# Design review: an antibody Fv against a Pseudomonadota ferredoxin

The starting design is an antibody Fv, modelled with CDR loops from both VH and VL resting on the loops and helices of a ferredoxin from Pseudomonadota.

Target: MPRGCKCKGHIMISVTFITNDNKVLQGPENSNLLRISLRGQGGIPFKCGGGLCGTCKCRIEQGQEHVDAVKPKERKHLSDEQIDQGYRMACQTFVNGDVSVSW

Starting design: VH: EVQLVQSGAEVKKPGASVKVSCKASGYTITDHVQHWVRQAPGQGLEWIGYIAPRLEYETYARKFQGRVTMTADTSTSTVYMELSSLRSEDTAVYYCARLVDDSRPGDDYWGQGTLVTVSS VL: DVQVTQSPSSLSASVGDRVTITCRSSQSVRYYNGKYLLSWYLHKPGKAPQLLIYEYNRRASGVPDRFSGSGSGTDFTLTISSLQPEDFATYYCQQDSNNLYTFGQGTKVEIK

Modelled complex:
């Protein structure tokens, strides 16, 4: 797997998009997961981009410790069981280390 | 309740730029994606691109890449589409739209359209 | 880029006729939660486009039940079961593939 790269004073993280043939995309630390997917055609679906719909639901398969905390908006679309299984709304999720995601 | 109100018609010369505004009311623009679509006389609908303000992300159809810029001003609830290096083929009615999503199933919202005429 | 082709490009019909318009995409239309992300619009000169069908087979708010959508994969159909005077217009399919949106070229439905 490619390791992160530096980009003008930023540490790069890698996201593996499992459902899209394990495509790997990179972004700076504290990048929005959906934005990474959009910029590199990672494949996570979306419609609203603002957390009002459930279209960007994904599961963090590896690297759950590298994502930020679940937001209140996400609980409108995700049950407590789904959250425990690693489901997140990609539009609400920020990444600070290597992760892999499916959907 | 939701309304999209666009700026008025424009007449431009080839090589100029035009900036069309779309003021939204009845919703928060950072909660949605705003699209731009045009129709030239005698032609079909043509998607130009969208802006997702919360994501700080914009994308454009390949045909417009390099000539179009979309921006949003959340303090005025307004999105903008600027098209540069205008040609006569850019004469069209330009629409802003909030297309259907799961927040209001079955509803989309369109501005009234802005006629841009490019002539020498 | 994705190509979206409608058939026919135009047709003539009478009030009461059953009209079928097809839409074919060069790539699979995005599928999510049992739904294809394909829409049908009605457009008349001087007016904004009007949504008829979303998620391939769901009627938009206020759309009469004479309009229906069907299809799968790359092939989709709009059906008008009994054409009314207000239905003479140009119809467009619109699809979302790889987060890019594409309209078909349109189908003009004219009075015979």
């Amino acid at each position: 797997m490619p390791r992160g790269c530096k980009c003008k004073g930023h540490i790069m993280i890698s996201v593996t998009f499992i459902t899209n043939d394990n495509k790997v995309l990179q972004g700076p630390e504290n990048s929005n997961l959906l934005r990474i997917s959009l910029r590199g055609q990672g494949g996570i679906p979306f419609k609203c981009g603002g957390g009002l719909c459930g279209t960007c639901k994904c599961r963090i398969e590896q690297g759950q410790e590298h994502v930020d905390a679940v937001k209140p908006k996400e609980r409108k679309h995700l049950s407590d069981e789904q959250i425990d299984q690693g489901y997140r709304m990609a539009c609400q999720t920020f990444v600070n280390g290597d992760v892999s995601v499916s959907w | 309740e939701v309304q999209l109100v666009q700026s008025g018609a424009e007449v431009k010369k080839p090589g100029a730029s035009v900036k069309v505004s779309c003021k939204a009311s009845g919703y928060t623009i950072t909660d949605h994606v705003q699209h731009w679509v045009r129709q030239a006389p005698g032609q079909g609908l043509e998607w130009i691109g969208y802006i997702a303000p919360r994501l700080e992300y914009e994308t454009y159809a390949r045909k417009f890449q390099g000539r179009v810029t979309m921006t949003a001003d959340t303090s005025t609830s307004t999105v903008y589409m600027e098209l540069s290096s205008l040609r006569s083929e850019d004469t069209a009615v330009y629409y802003c739209a909030r297309l259907v999503d799961d927040s209001r199933p079955g509803d989309d919202y369109w501005g009234q359209g802005t006629l841009v005429t490019v002539s020498s | 880029d994705v190509q979206v082709t409608q058939s026919p490009s135009s047709l003539s019909a009478s009030v009461g006729d059953r009209v079928t318009i097809t839409c074919r995409s060069s790539q699979s239309v995005r599928y999510y939660n049992g739904k294809y992300l394909l829409s049908w619009y009605l457009h008349k000169p001087g007016k904004a486009p009007q949504l008829l069908i979303y998620e391939y087979n769901r009627r938009a708010s206020g759309v009469p039940d004479r309009f229906s959508g069907s299809g799968s994969g790359t092939d989709f159909t709009l059906t008008i079961s009994s054409l009314q005077p207000e239905d003479f217009a140009t119809y467009y399919c619109q699809q979302d593939s790889n987060n890019l949106y594409t309209f078909g070229q349109g189908t003009k439905v004219e009075i015979k």

Numbering is sequential along each chain, and binder residues are marked VH or VL. Target Phe46 is met by VH Val33, VH Tyr50 and VL Asn99, while target Lys47 forms salt bridges with VH Asp102 and VL Glu55. VH Asp31, VH His32 and VH Ser103 gather around target Leu52, and CDR-H2 lies against the helix carrying target Leu34, Leu38 and Arg39.

All structures and changes in binding described here are computed predictions, not measurements.

## 1. VL p.Asp96Leu

Following VL p.Asp96Leu, predicted binding to the target is essentially unaltered. The CDR-L3 aspartate only grazes target Phe46, and leucine makes no lasting contact. A hydrophobic side chain apparently finds little to hold here, and the start remains the working design.

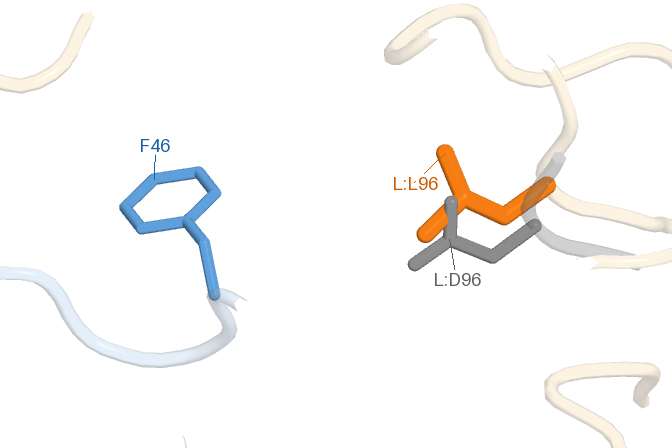
VL p.Asp96Leu is shown near target Phe46, with the old side chain in gray, the new one in orange and the target in blue. Throughout, dashed lines are the polar contacts of just the one model drawn; the description keeps to bonds found in a majority of the models.

## 2. VL p.Tyr32His

VL p.Tyr32His gives a binder predicted to be on par with the working design. Both rings sit against target Pro45 and Thr55 from CDR-L1, and a hydrogen bond shifts from the backbone of target Gly54 to that of Thr55. This looks like an even trade, and tyrosine stays.

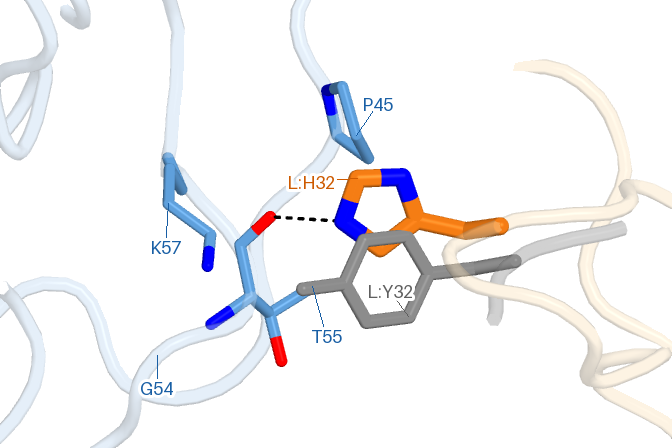
VL p.Tyr32His is shown with target Pro45, Gly54, Thr55 and Lys57.

## 3. VH p.Leu55Thr/p.Glu56Asp

With VH p.Leu55Thr/p.Glu56Asp in place, the target is predicted to be engaged far worse than by the working design. Beforehand, VH Leu55 in CDR-H2 rests on target Leu34, and VH Glu56 brushes target Arg35 and Arg39. The mutant cannot be placed reliably, so its contacts are unknown. This pair alone cannot show which swap is responsible, and neither is kept.

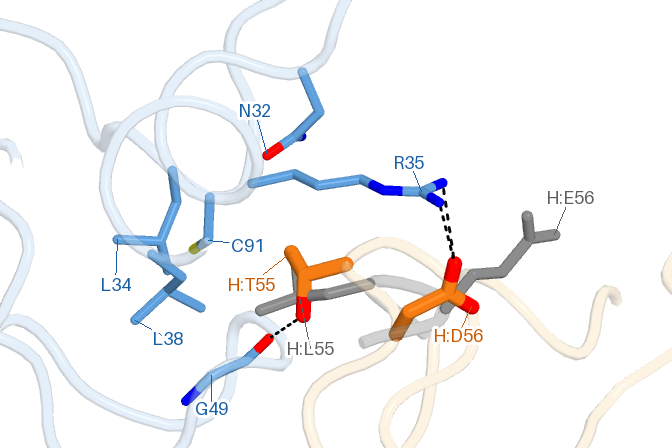
VH p.Leu55Thr/p.Glu56Asp is shown with target residues including Leu34, Arg35 and Leu38.

## 4. VH p.Tyr57Glu

With VH p.Tyr57Glu, the modelled association seems to deteriorate. The CDR-H2 tyrosine lies across target Leu38 and Arg39 and hydrogen-bonds to the Leu38 backbone. Glutamate could in principle pair with the arginine, but no dependable bound structure emerges. Losing the ring's broad surface and its hydroxyl probably outweighs any charge attraction, so tyrosine remains.

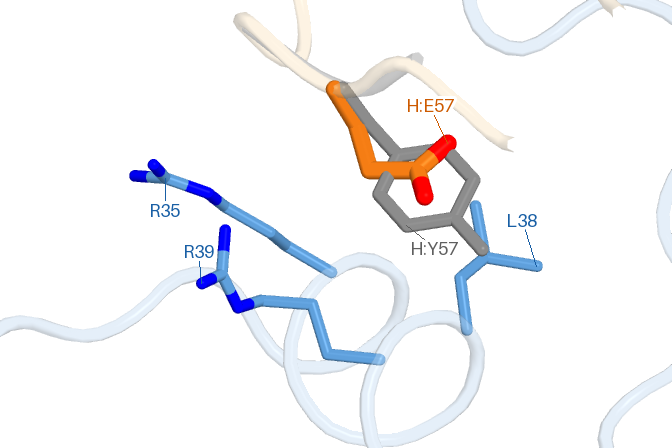
VH p.Tyr57Glu is shown beside target Arg35, Leu38 and Arg39.

## 5. VH p.His32Tyr/p.Val33Pro

Following VH p.His32Tyr/p.Val33Pro, predicted binding is reduced. In the working design's CDR-H1, VH His32 touches target Leu52 and VH Val33 touches target Phe46. The mutant enlarges one ring and constrains the backbone beside it, but its placement is too uncertain to show what either change does. The pair is set aside.

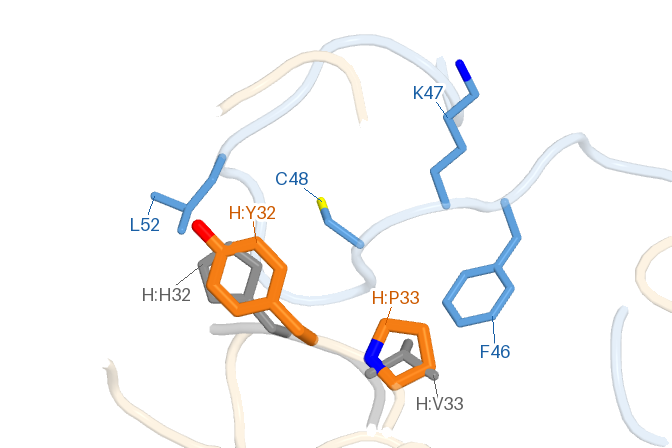
VH p.His32Tyr/p.Val33Pro is shown with target Phe46, Lys47, Cys48 and Leu52.

## 6. VH p.Asp102Glu

VH p.Asp102Glu yields a binder expected to roughly match the working design. The longer acid in CDR-H3 still touches target Cys53, but gives up the salt bridge to target Lys47 and the hydrogen bond to target Thr55. It bonds to the backbone of target Gly54 instead, which may offset the loss. Aspartate stays.

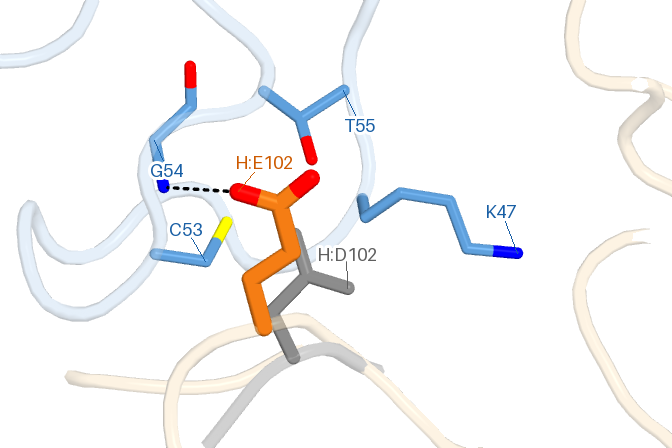
VH p.Asp102Glu is shown among target Lys47, Cys53, Gly54 and Thr55.

## 7. VH p.Ser103Thr/VL p.Tyr56His

With VH p.Ser103Thr/VL p.Tyr56His in place, the target is predicted to be engaged about as well as by the working design. Threonine in CDR-H3 keeps serine's contact with target Leu52, while VL position 56 in CDR-L2 has no persistent contact with either side chain. Elsewhere, VH Arg54 comes against target Gly50 and VH Asp102 loses touch with target Cys53. Neither swap is carried forward from this mutant.

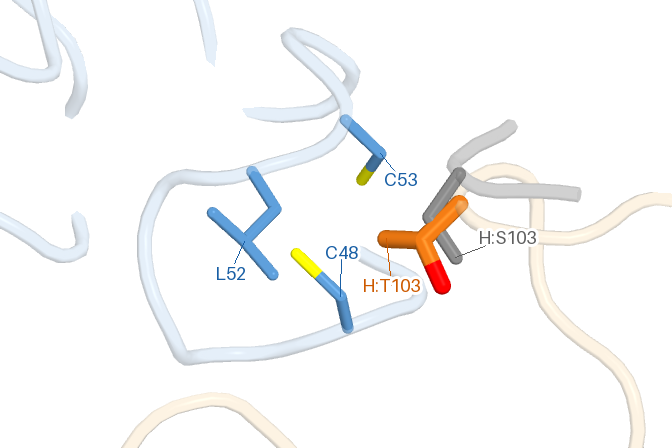
VH p.Ser103Thr is shown with target Cys48, Leu52 and Cys53.

## 8. VH p.Leu55Thr

With VH p.Leu55Thr, the modelled association seems to deteriorate sharply. No trustworthy pose is available, but threonine is shorter, more polar and branched nearer the backbone, so it plausibly cannot replace leucine's hydrophobic contact with target Leu34. This swap is enough to account for the loss in mutant 3, and leucine is retained.

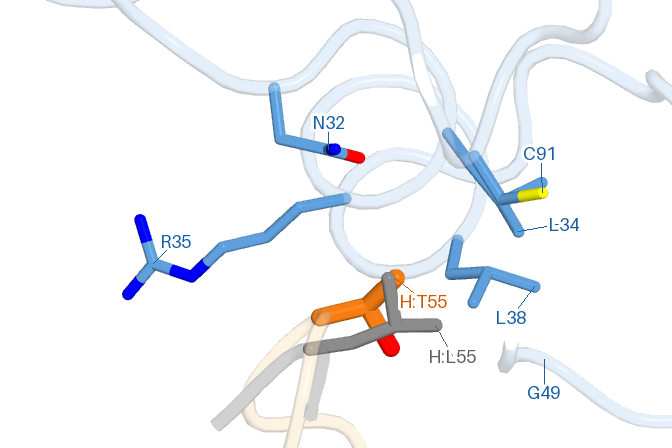
VH p.Leu55Thr is shown with target residues including Asn32, Leu34 and Leu38.

## 9. VH p.Ser103Thr

Following VH p.Ser103Thr alone, computed binding is about the same. Threonine, with its extra methyl group, reaches target Cys53 as well as Leu52. The added contact seems too small to matter, and the working design is unchanged.

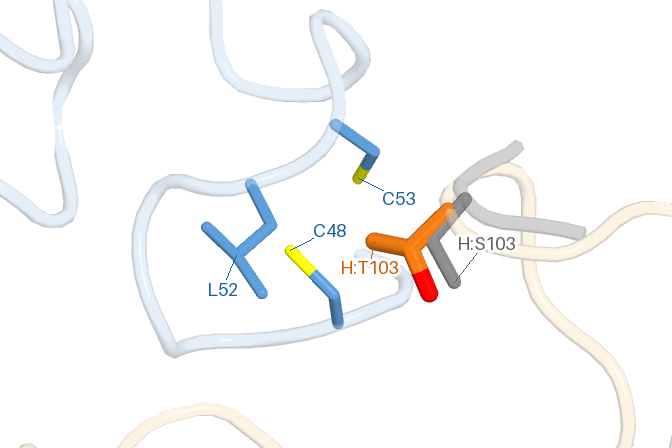
VH p.Ser103Thr is shown beside target Cys48, Leu52 and Cys53.

## 10. VH p.Ser103Phe

VH p.Ser103Phe leaves the binder about level with the working design in predicted binding. Despite its size, phenylalanine meets only target Leu52, as serine does. The position appears to accept bulk without rewarding it, and the swap is not adopted.

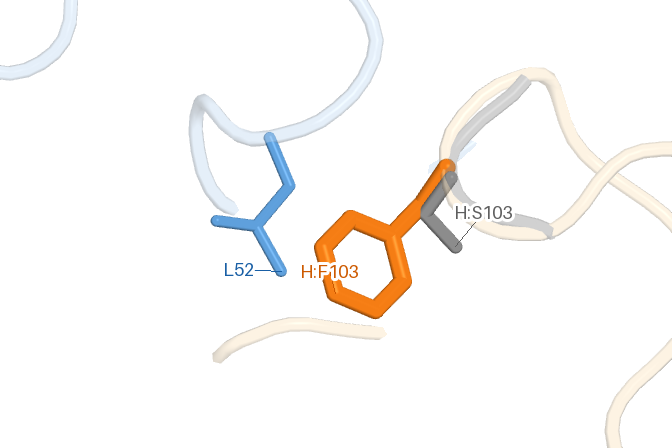
VH p.Ser103Phe is shown next to target Leu52.

## 11. VH p.Arg54His/p.Ser103Thr

With VH p.Arg54His/p.Ser103Thr in place, the target is predicted to be engaged better than by the working design. The CDR-H2 arginine holds a positive charge close to target Lys73. Histidine, shorter and mostly neutral, instead hydrogen-bonds to the backbone of target Cys48, Gly49 and Gly50 and lies against the glycines. VH Thr103 again touches target Leu52 and Cys53.

Since the threonine alone changes little, histidine is the likely source of the gain, probably by easing repulsion and fitting the exposed backbone. Both swaps enter the working design.

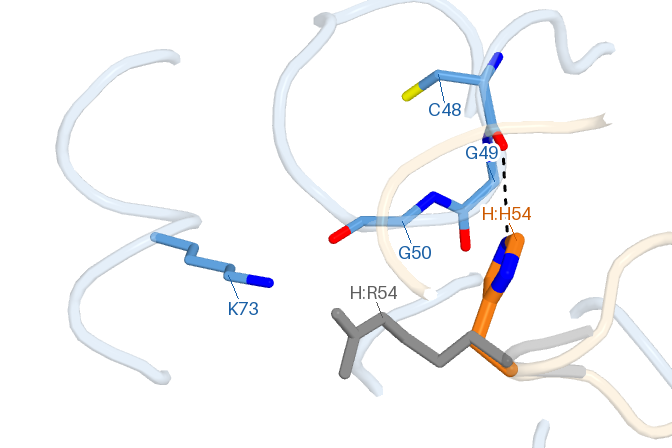
VH p.Arg54His is shown with target Cys48, Gly49, Gly50 and Lys73.

## 12. VL p.Leu37Trp

With VL p.Leu37Trp, the modelled association seems to improve greatly. The CDR-L1 leucine scarcely reaches target Lys47, whereas tryptophan spreads across target Pro45, Phe46, Lys47 and Thr55. The broad indole probably fills space that leucine leaves open, more than repaying the contact VL Tyr32 loses with target Thr55. This mutant becomes the working design.

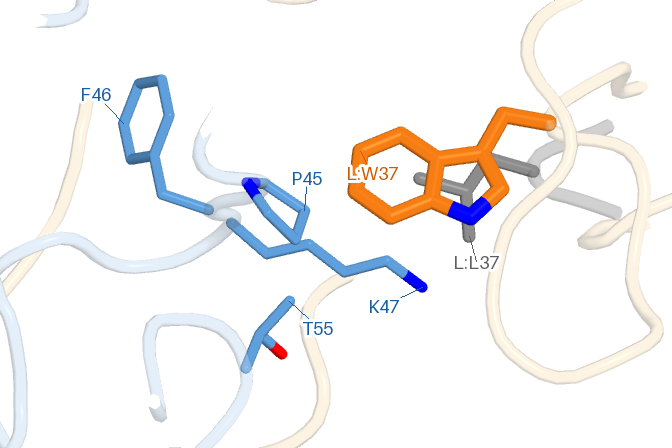
VL p.Leu37Trp is shown with target Pro45, Phe46, Lys47 and Thr55.

## 13. VL p.Tyr32Phe

Following VL p.Tyr32Phe, predicted binding is much as before. In this background the tyrosine simply leans on target Pro45, and phenylalanine does the same. The hydroxyl seems dispensable, but removing it brings no advantage, so tyrosine stays.

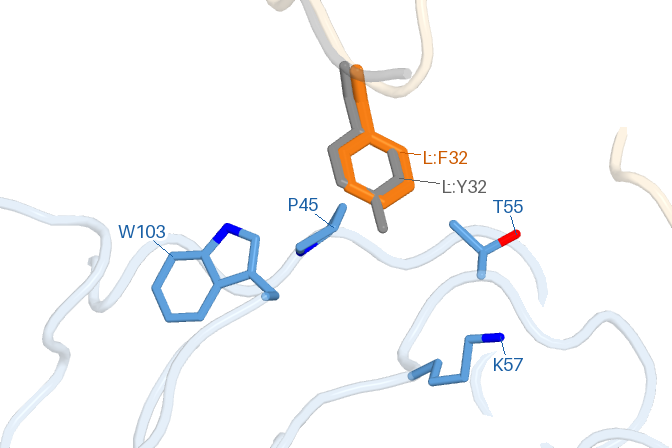
VL p.Tyr32Phe is shown with target Pro45, Thr55, Lys57 and Trp103.

## 14. VH p.Val33Pro

VH p.Val33Pro is predicted to make a better binder than the working design. Proline preserves valine's contact with target Phe46 and adds one with target Cys48, and its ring may also steady CDR-H1. The swap is kept.

The same proline is part of the poorer mutant 5. That casts suspicion on VH p.His32Tyr, but the background has also changed, so proline's benefit may depend on the swaps adopted since.

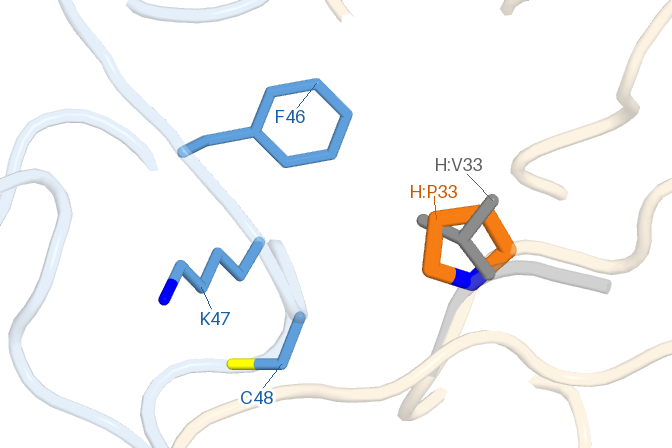
VH p.Val33Pro is shown beside target Phe46, Lys47 and Cys48.

## 15. VH p.Tyr50Asp

With VH p.Tyr50Asp in place, the target is predicted to be engaged far worse than by the working design. The CDR-H2 tyrosine presses against target Phe46, which aspartate hardly reaches. VH Asp102 also loses its salt bridge to target Lys47, and VL Asn98 loses its packing and hydrogen bond with target Phe46.

New contacts, from VH Pro33 to target Lys47 and from VH Leu55 and VL Asn99 to target Phe46, do not compensate. A small charged group probably suits this aromatic patch poorly and unsettles its neighbours. Tyrosine is retained.

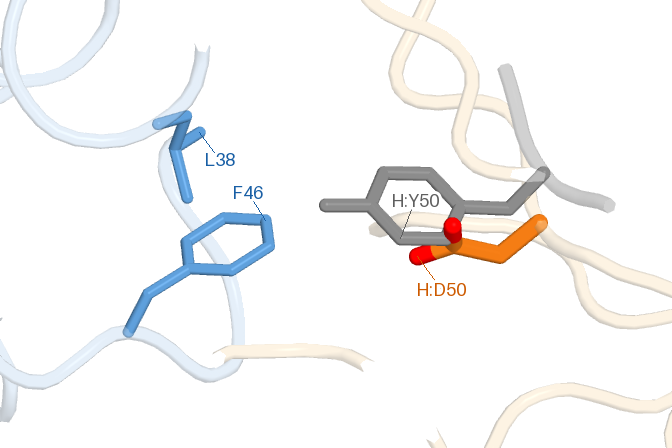
VH p.Tyr50Asp is shown with target Leu38 and Phe46.

## The resulting design

The best design overall is mutant 14, carrying VH p.Val33Pro/p.Arg54His/p.Ser103Thr and VL p.Leu37Trp. It is predicted to bind far better than the start, and its interface is modelled with confidence.

Final design: VH: EVQLVQSGAEVKKPGASVKVSCKASGYTITDHPQHWVRQAPGQGLEWIGYIAPHLEYETYARKFQGRVTMTADTSTSTVYMELSSLRSEDTAVYYCARLVDDTRPGDDYWGQGTLVTVSS VL: DVQVTQSPSSLSASVGDRVTITCRSSQSVRYYNGKYWLSWYLHKPGKAPQLLIYEYNRRASGVPDRFSGSGSGTDFTLTISSLQPEDFATYYCQQDSNNLYTFGQGTKVEIK

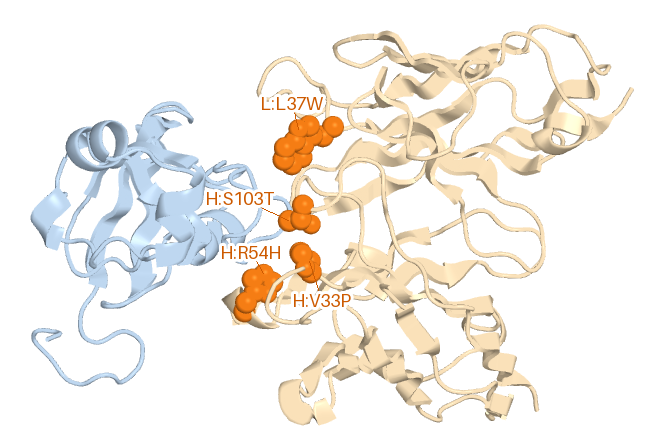
The whole final complex is shown with the target in pale blue, the binder in pale orange and the side chains that differ from the start as orange spheres.

## What this target wants

The predictions favor rings around the target loop from Pro45 to Gly50: tryptophan at VL 37, tyrosine at VH 50, histidine at VH 54 to bond with the backbone and, in that setting, proline at VH 33. Against the target helix, they favor hydrophobic leucine at VH 55 and aromatic tyrosine at VH 57.

Acids meet the target's lysines in the final model, with VH Asp102 and VL Glu55 at Lys47 and VH Asp31 at Lys73, although no mutant tests removing those charges. VH 103, VL 32 and VL 96 tolerate the replacements tried, as does VH 102, with no predicted gain from any of them alone.

The predictions argue against trading the packing side chains at VH 50, 55 and 57 for smaller polar or acidic ones, even near target arginines. They also suggest keeping positive charge at VH 54 away from target Lys73, and treating tyrosine at VH 32 with caution.